Student: The target is a pyridoxamine 5'-phosphate oxidase N-terminal domain-containing protein.

Target sequence: MTATTTLSDELKTYIDEAKVFATVATNGPGGQPHLTVVWLARDGDDLLFSTTVDRQQGKNLAADPRVTVLINPPEKPYVYAEIRGTATLTPDPDRTLPDQLSLKYTGQRYAEFNPASAQDGDRIVVRVTPRKVVGRF

Starting binder: MKYTPQQIIEALYDAYEALRKIERRLERALKDPGASPSERKRLEAALKRVRKPKRKVAEAMMAVNRMR

Predicted complex (target, then binder):
């Protein structure tokens, strides 16, 4: 089991080149873990994903910035990275991040891919700064 | 006695949701094809007046985990 404090080059390459569907854990009410699957981007040593301030995920991160991200390729079920980190939340009023992610993952702008997103609450960027990276990646 | 971050978020979320409800009603009114240009202008102005405080509440929510 390897533990580091930053993303390896292999992991960075995989995040950039693959369409990763990352599992994200946040601390919910009463300490209950809340899990979602998100599209993932990288900015240097940090991970980025988009959510809304009023989803349970957004509320959890606002109350407690601890976040864990799991990357586990579906074709290699014993390969994974668990990335434990701290979230920083910033506004995304122009929906820039969901558009960038949607273009990569689907080839469409986000509003075209998901017209129901017009009803979403305010978009935020979640920036995850890794503190510990563990796993067999 | 002390408010937890979770309790602060819950209170802010209630305010945010109230403003979201008003925002959604105004947005539906703007989608009505029968709205005149003057009605549309008034609805757009009202929407801006609701969106600004909604975004300020969202900013307050995002700031909770940075409290000392």
């Amino acid at each position: 089991m390897t533990a580091t404090t930053t993303l390896s080059d292999e992991l960075k390459t995989y995040i950039d080149e693959a369409k990763v569907f990352a599992t994200v854990a946040t601390n919910g009410p009463g300490g209950q873990p809340h899990l979602t699957v998100v599209w993932l981007a990288r900015d240097g040593d940090d991970l980025l994903f988009s959510t809304t301030v009023d989803r349970q995920q957004g509320k959890n991160l606002a109350a407690d910035p601890r976040v864990t991200v799991l990357i586990n390729p579906p074709e290699k079920p014993y390969v994974y990275a668990e990335i434990r980190g701290t979230a920083t939340l910033t506004p995304d009023p122009d929906r820039t991040l969901p558009d960038q992610l949607s273009l990569k993952y689907t080839g469409q702008r986000y509003a075209e891919f998901n017209p129901a997103s017009a009803q979403d609450g305010d978009r935020i960027v979640v920036r995850v700064t890794p503190r510990k990276v563990v796993g067999r990646f | 006695m002390k408010y937890t971050p979770q309790q602060i978020i819950e209170a802010l979320y209630d305010a945010y949701e109230a403003l979201r409800k008003i925002e959604r009603r105004l947005e539906r009114a703007l989608k009505d094809p029968g709205a005149s240009p003057s009605e549309r202008k008034r609805l757009e102005a009202a929407l801006k007046r609701v969106r600004k405080p909604k975004r300020k509440v969202a900013e307050a929510m995002m700031a909770v985990n940075r409290m000392r």

All structures and outcomes here are computed predictions, not measurements.

What happens with E17K, A58Q, M61Q and M62L in the binder?

Tutor: The modelled interface deteriorates sharply, leaving no reliable pose. Originally, binder A58 and M61 rest against target V53, and M62 against target L89, T90, P91 and I124. Polar glutamines may suit V53 poorly, outweighing any relief from removing E17's negative charge near target D54. The starting binder remains the working design.

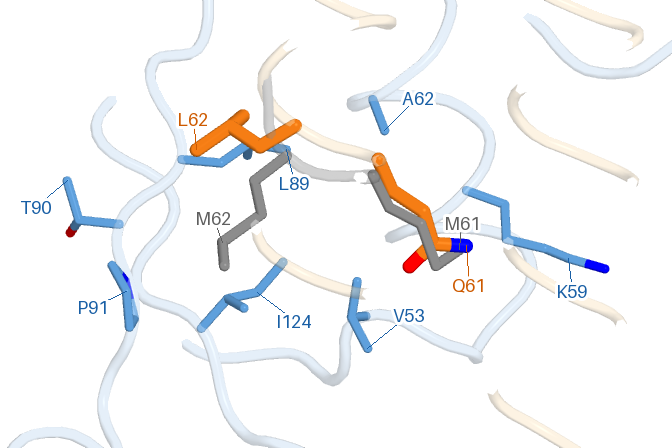
Binder M62L and M61Q, overlaid on the earlier pose near target V53, L89 and I124, with old side chains gray, new ones orange and target residues blue. Dashes in these pictures mark polar contacts in a single prediction; some don't hold up in repeat predictions, and the text doesn't count them.

Student: What about Q6K and R68Q?

Tutor: The pair is predicted to be harmful. Q68, in the binder's tail, gains a hydrogen bond to the backbone of target A62, and binder R20 gains a salt bridge with target D54. However, binder P5, I9 and R20 lose their contacts with target A63, K59 and D120, respectively. Those first-helix losses may outweigh the gains.

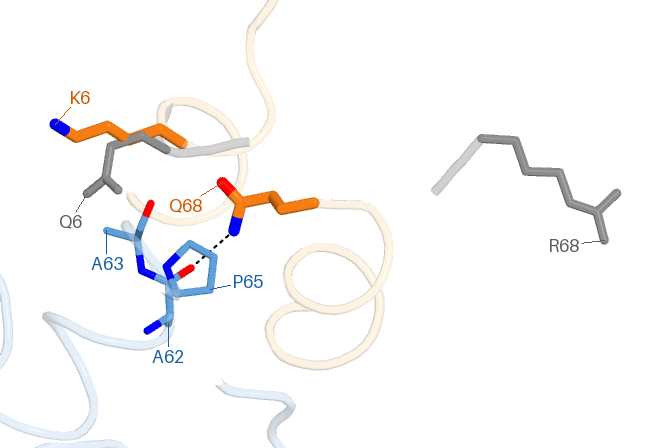
R68Q and Q6K near target A62, A63 and P65, with the old binder overlaid on the new pose.

Student: And P5R, Y13P, R55E and N65L?

Tutor: This is a much poorer predicted binder, with no dependable placement. Proline removes the ring that binder Y13 lays against target D54 and K59, and may distort the first helix. Leucine cannot make the side-chain hydrogen bond from binder N65 to the backbone of target L61.

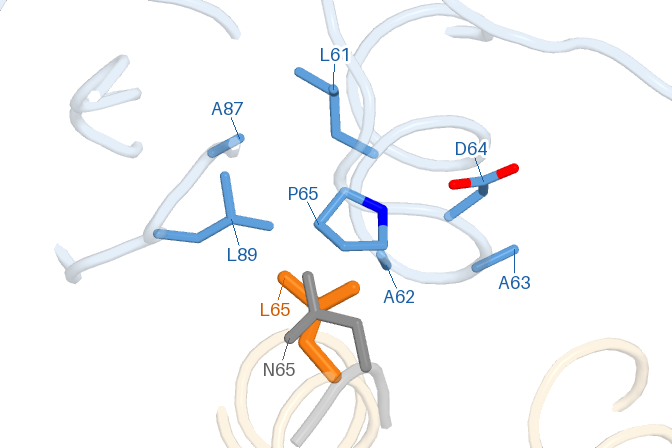
N65L beside target L61, A62 and P65.

Student: How do P5L, I9V, Y13P and Y16R fare?

Tutor: They are predicted to impair binding severely, and the pose is uncertain. All alter contacts along the first helix. Binder Y16 normally lies against target V53 and D54 and hydrogen-bonds to D122. Arginine suits those acids in charge but perhaps not in shape, though the proline could equally be responsible.

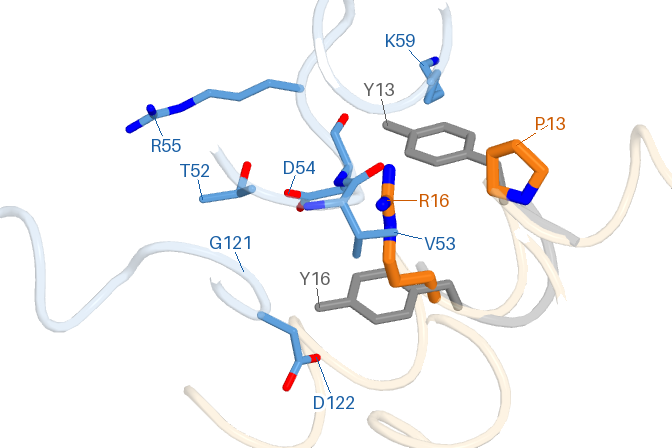
Y16R and Y13P, overlaid on the earlier pose near target V53, D54, K59 and D122.

Student: What do K54H and N65I do?

Tutor: They are predicted to be very harmful, and no convincing complex emerges. Mostly neutral histidine is a poor substitute in binder K54's salt bridge with target D122, while isoleucine offers no polar side chain to the backbone of target L61. Either could loosen the second helix from the target.

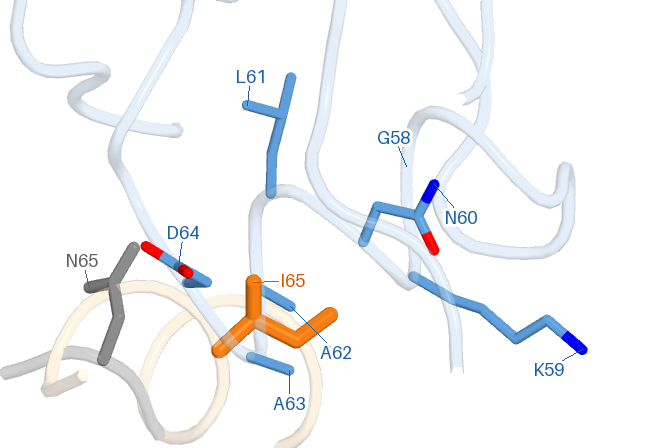
N65I, overlaid on the earlier pose near target L61, A62 and A63.

Student: Suppose the replacements are Q6K, A15P, E17R and N65S.

Tutor: The modelled interface deteriorates. Binder S65 hydrogen-bonds to the backbone of target A62, and K6 meets target A63, but binder P5 and I9 lose contact with that alanine. R17 trades a like-charge neighbour, target D54, for another, target K59. P15 makes no lasting contact but may strain the binder's helix.

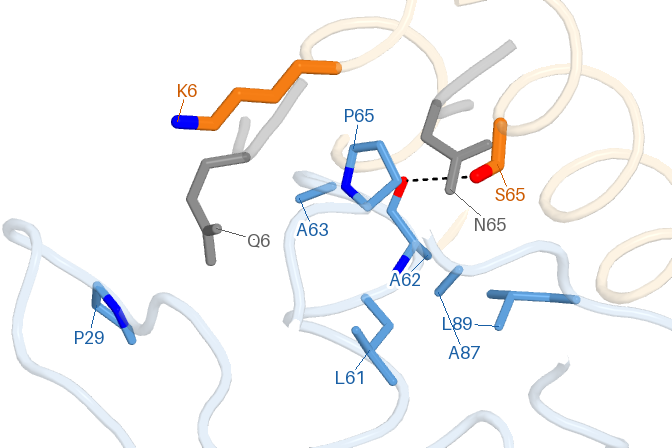
N65S and Q6K near target P29, L61, A62 and A63.

Student: What about K54L with V64K?

Tutor: That design is a far poorer predicted binder. Leucine gives up the salt bridge to target D122, while binder position 64 only grazes target A62 with either side chain. The lost charge pair is the likelier cause, although it is not isolated.

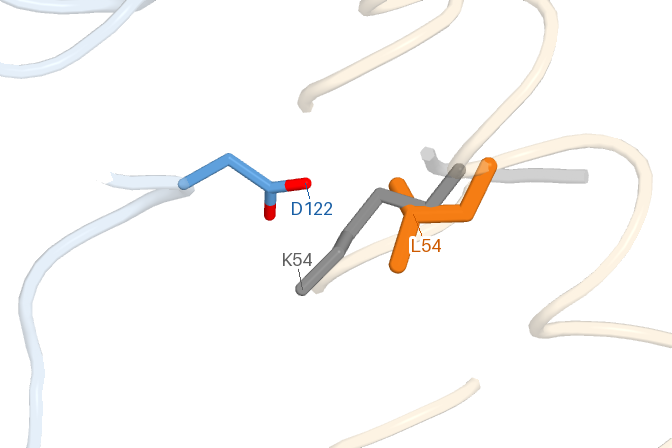
K54L beside target D122.

Student: And I9Q with N65L?

Tutor: The modelled interface deteriorates greatly, with no trustworthy pose. Binder I9 ordinarily covers target K59, A62 and A63, and binder N65 hydrogen-bonds to the backbone nearby. These replacements put a polar group at a packing position and a hydrocarbon at a bonding position, plausibly mismatching both.

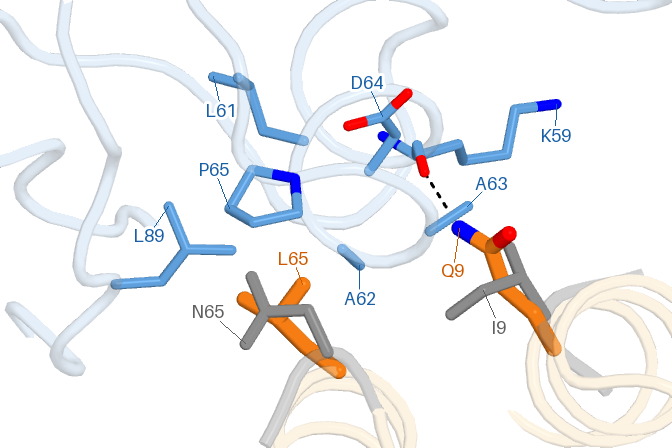
N65L and I9Q near target K59, L61, A62 and A63.

Student: How does a design with Y16V, R20H, K54H and N65L do?

Tutor: It is a much poorer predicted binder and cannot be placed reliably. It removes the binder's Y16 and K54, both partners of target D122, along with R20's hydrogen bonds to the backbone of target Q119 and D120. Shorter side chains probably cannot reach that loop, and N65L again removes a polar group.

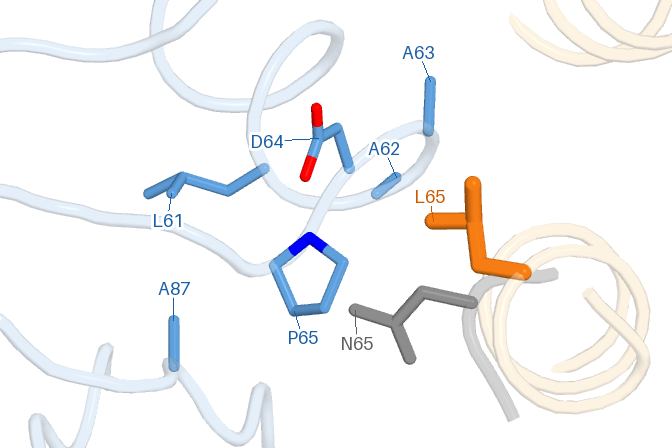
N65L, overlaid on the earlier pose near target L61, A62 and P65.

Student: What happens with Q6F and N65D?

Tutor: They are predicted to impair binding greatly, leaving the pose unresolved. Aspartate resembles asparagine in size, but its side chain cannot donate a hydrogen bond to the backbone oxygen of target L61. That may matter, as may a bulky ring where binder Q6 only brushes target P29 and A63.

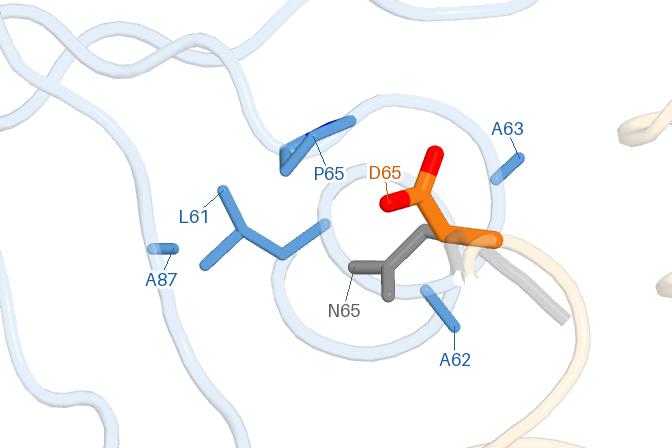
N65D beside target L61, A62 and P65.

Student: And Q6A, I9L, R20H and K54E?

Tutor: This set is predicted to be very harmful, with no credible docking. K54E puts a negative charge where lysine pairs with target D122, and R20H shortens the reach toward target Q119 and D120. Repulsion is a reasonable suspect, though I9L also reshapes a packing side chain.

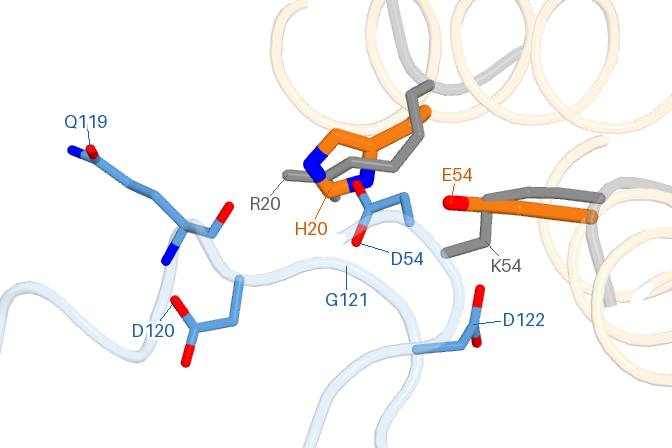
R20H and K54E, overlaid on the earlier pose near target Q119, D120 and D122.

Student: What about K31A, A46E, M62V and N65S?

Tutor: Together they are predicted to improve binding, and this becomes the working design. Binder V62 keeps only target L89 from methionine's patch. S65 retains packing and a backbone-to-backbone hydrogen bond with target A62, and binder A58 gains contact with target D122. Smaller side chains may let the second helix settle better. Binder positions 31 and 46 stay off the interface, so contacts cannot explain any contribution from them.

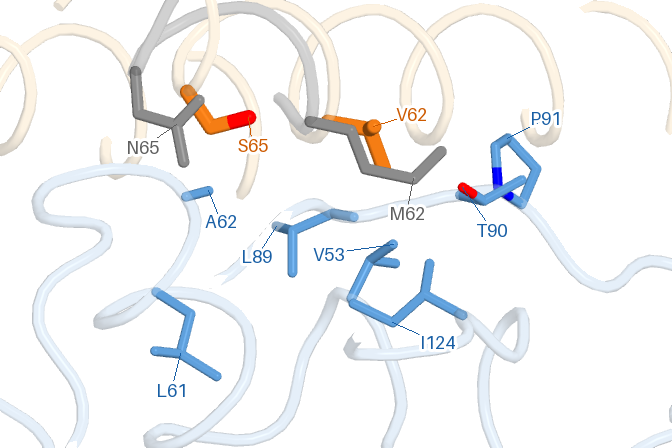
N65S and M62V near target A62, L89, P91 and I124.

Student: From there, what do I9Y and E59Y do?

Tutor: They are predicted to be harmful. Binder Y59 finds target P91 and P93, but Y9 keeps only target A62, losing K59 and A63. Binder E10's salt bridge to target K59 also goes, as does S65's backbone bond to target A62. Tyrosine may be too bulky at position 9.

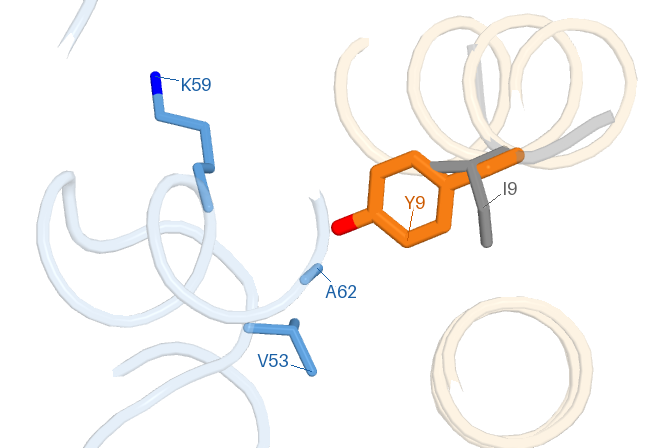
I9Y near target V53, K59 and A62, with the old binder overlaid on the new pose.

Student: How about R55W and R68Q?

Tutor: The modelled interface deteriorates sharply. Binder W55 reaches target P91, P93 and D122, where arginine has no persistent contact. Meanwhile, binder A58 loses target D122, and Q68 lacks R68's hydrogen bond to the backbone of target A63. Removing positive charges near an acidic surface may hurt, but the contacts do not fully explain so large a drop.

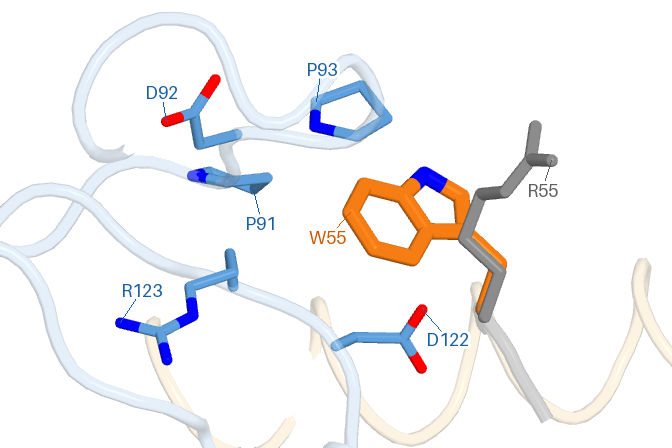
R55W near target P91, P93 and D122.

Student: And Q6R with E59R?

Tutor: This pair is predicted to be helpful, and both enter the working design. Where glutamine merely skims the surface, binder R6 lies against target G28, P29 and A63 and hydrogen-bonds to target N60 and the backbone of N27. Arginine's length and hydrogen-bond donors seem to suit that site. Binder R59 hardly reaches target P91, though its charge reversal could contribute too.

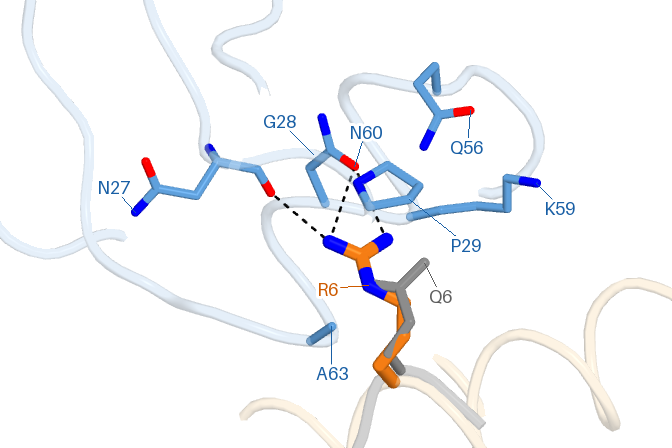
Q6R near target N27, G28, P29, N60 and A63.

Student: What follows from R6K, Y16R, V64T and R68Q?

Tutor: They are predicted to impair binding severely, and no clear pose remains. Lysine probably cannot reproduce binder R6's hydrogen bonds, and Y16R removes the ring beside target V53 and D122. In the working design, R68 also bonds to the backbone of target L61 and A62, so several anchors change at once.

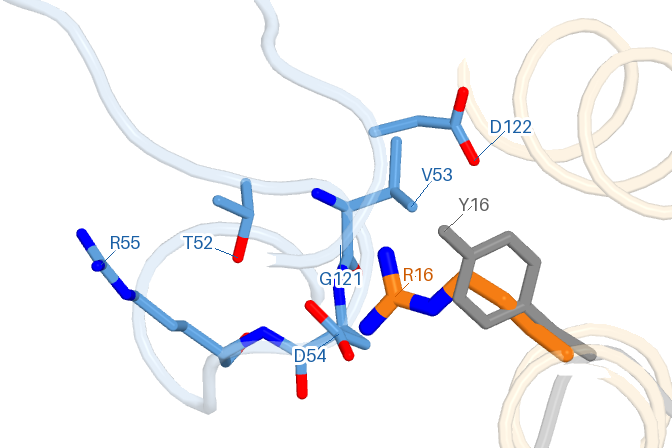
Y16R, overlaid on the earlier pose near target V53, D54 and D122.

Student: What about P5V, Y13E, V62M and R66W?

Tutor: The result is a far poorer predicted binder with no settled placement. Y13E brings an acid toward target D54, and R66W removes the arginine that hydrogen-bonds to target T90 and the backbone of L89. Both seem likelier causes than M62, which the starting binder accommodates.

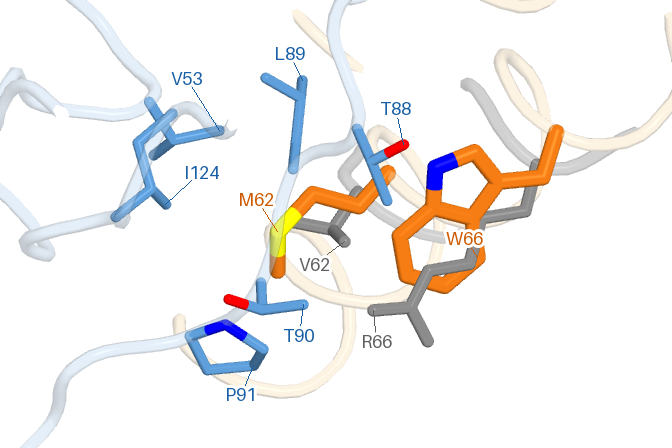
V62M and R66W near target L89, T90, P91 and I124.

Student: And Y13F, R20Q, R66H and R68F?

Tutor: The modelled interface deteriorates greatly. Binder F13 preserves the packing against target D54 and K59, while Q20 bonds to target D54 instead of Q119. H66 keeps the bond to target L89 but loses T90, and F68 disengages from the target. The lost arginine contacts are the likeliest explanation.

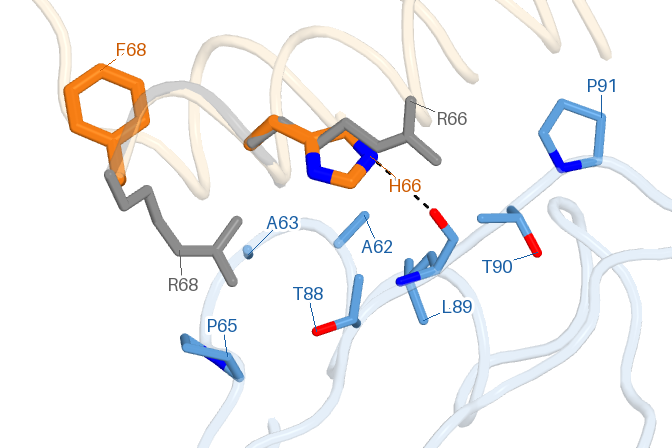
R68F and R66H near target A62, P65, L89 and T90.

Student: Which design is best overall?

Tutor: The working design carrying Q6R, K31A, A46E, E59R, M62V and N65S. It is a far better predicted binder than the start, with a confidently modelled interface.

Final sequence: MKYTPRQIIEALYDAYEALRKIERRLERALADPGASPSERKRLEAELKRVRKPKRKVARAMVAVSRMR

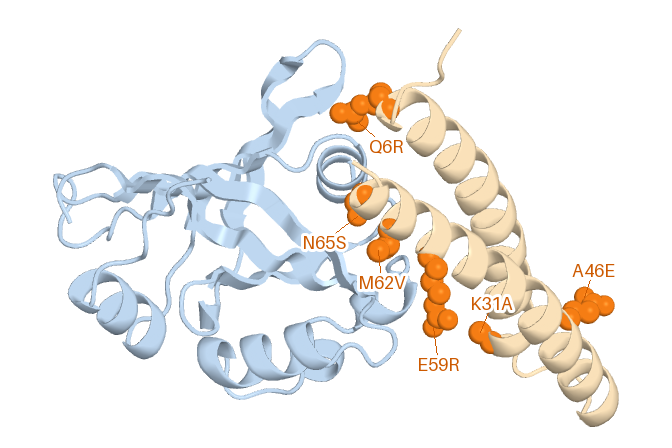
The whole final complex, with the target pale blue, the binder pale orange and side chains that differ from the start as orange spheres.

Student: What does this target want from a binder?

Tutor: Since the replacements come in groups, individual preferences are inferences. On the binder's first helix, the predictions favor arginine at 6 for target N27 and N60, isoleucine at 9 for target A62 and A63, and glutamate at 10 for target K59. They also favor an aromatic ring at 13, tyrosine at 16 for target V53, D54 and D122, and arginine at 20 for the backbone of target Q119.

On the second helix and tail, they favor lysine at 54 opposite target D122, nonpolar side chains at 58, 61 and 62 against target V53 and L89, and a small, neutral, polar residue at 65 beside target A62. Arginines at 66 and 68 supply hydrogen bonds to the target's backbone.

They disfavor designs with prolines inside the first helix, acids facing target D54 or D122, or leucine, isoleucine or aspartate at binder position 65. Extra aromatic contact near target P91 brings no predicted gain in designs that also give up existing contacts.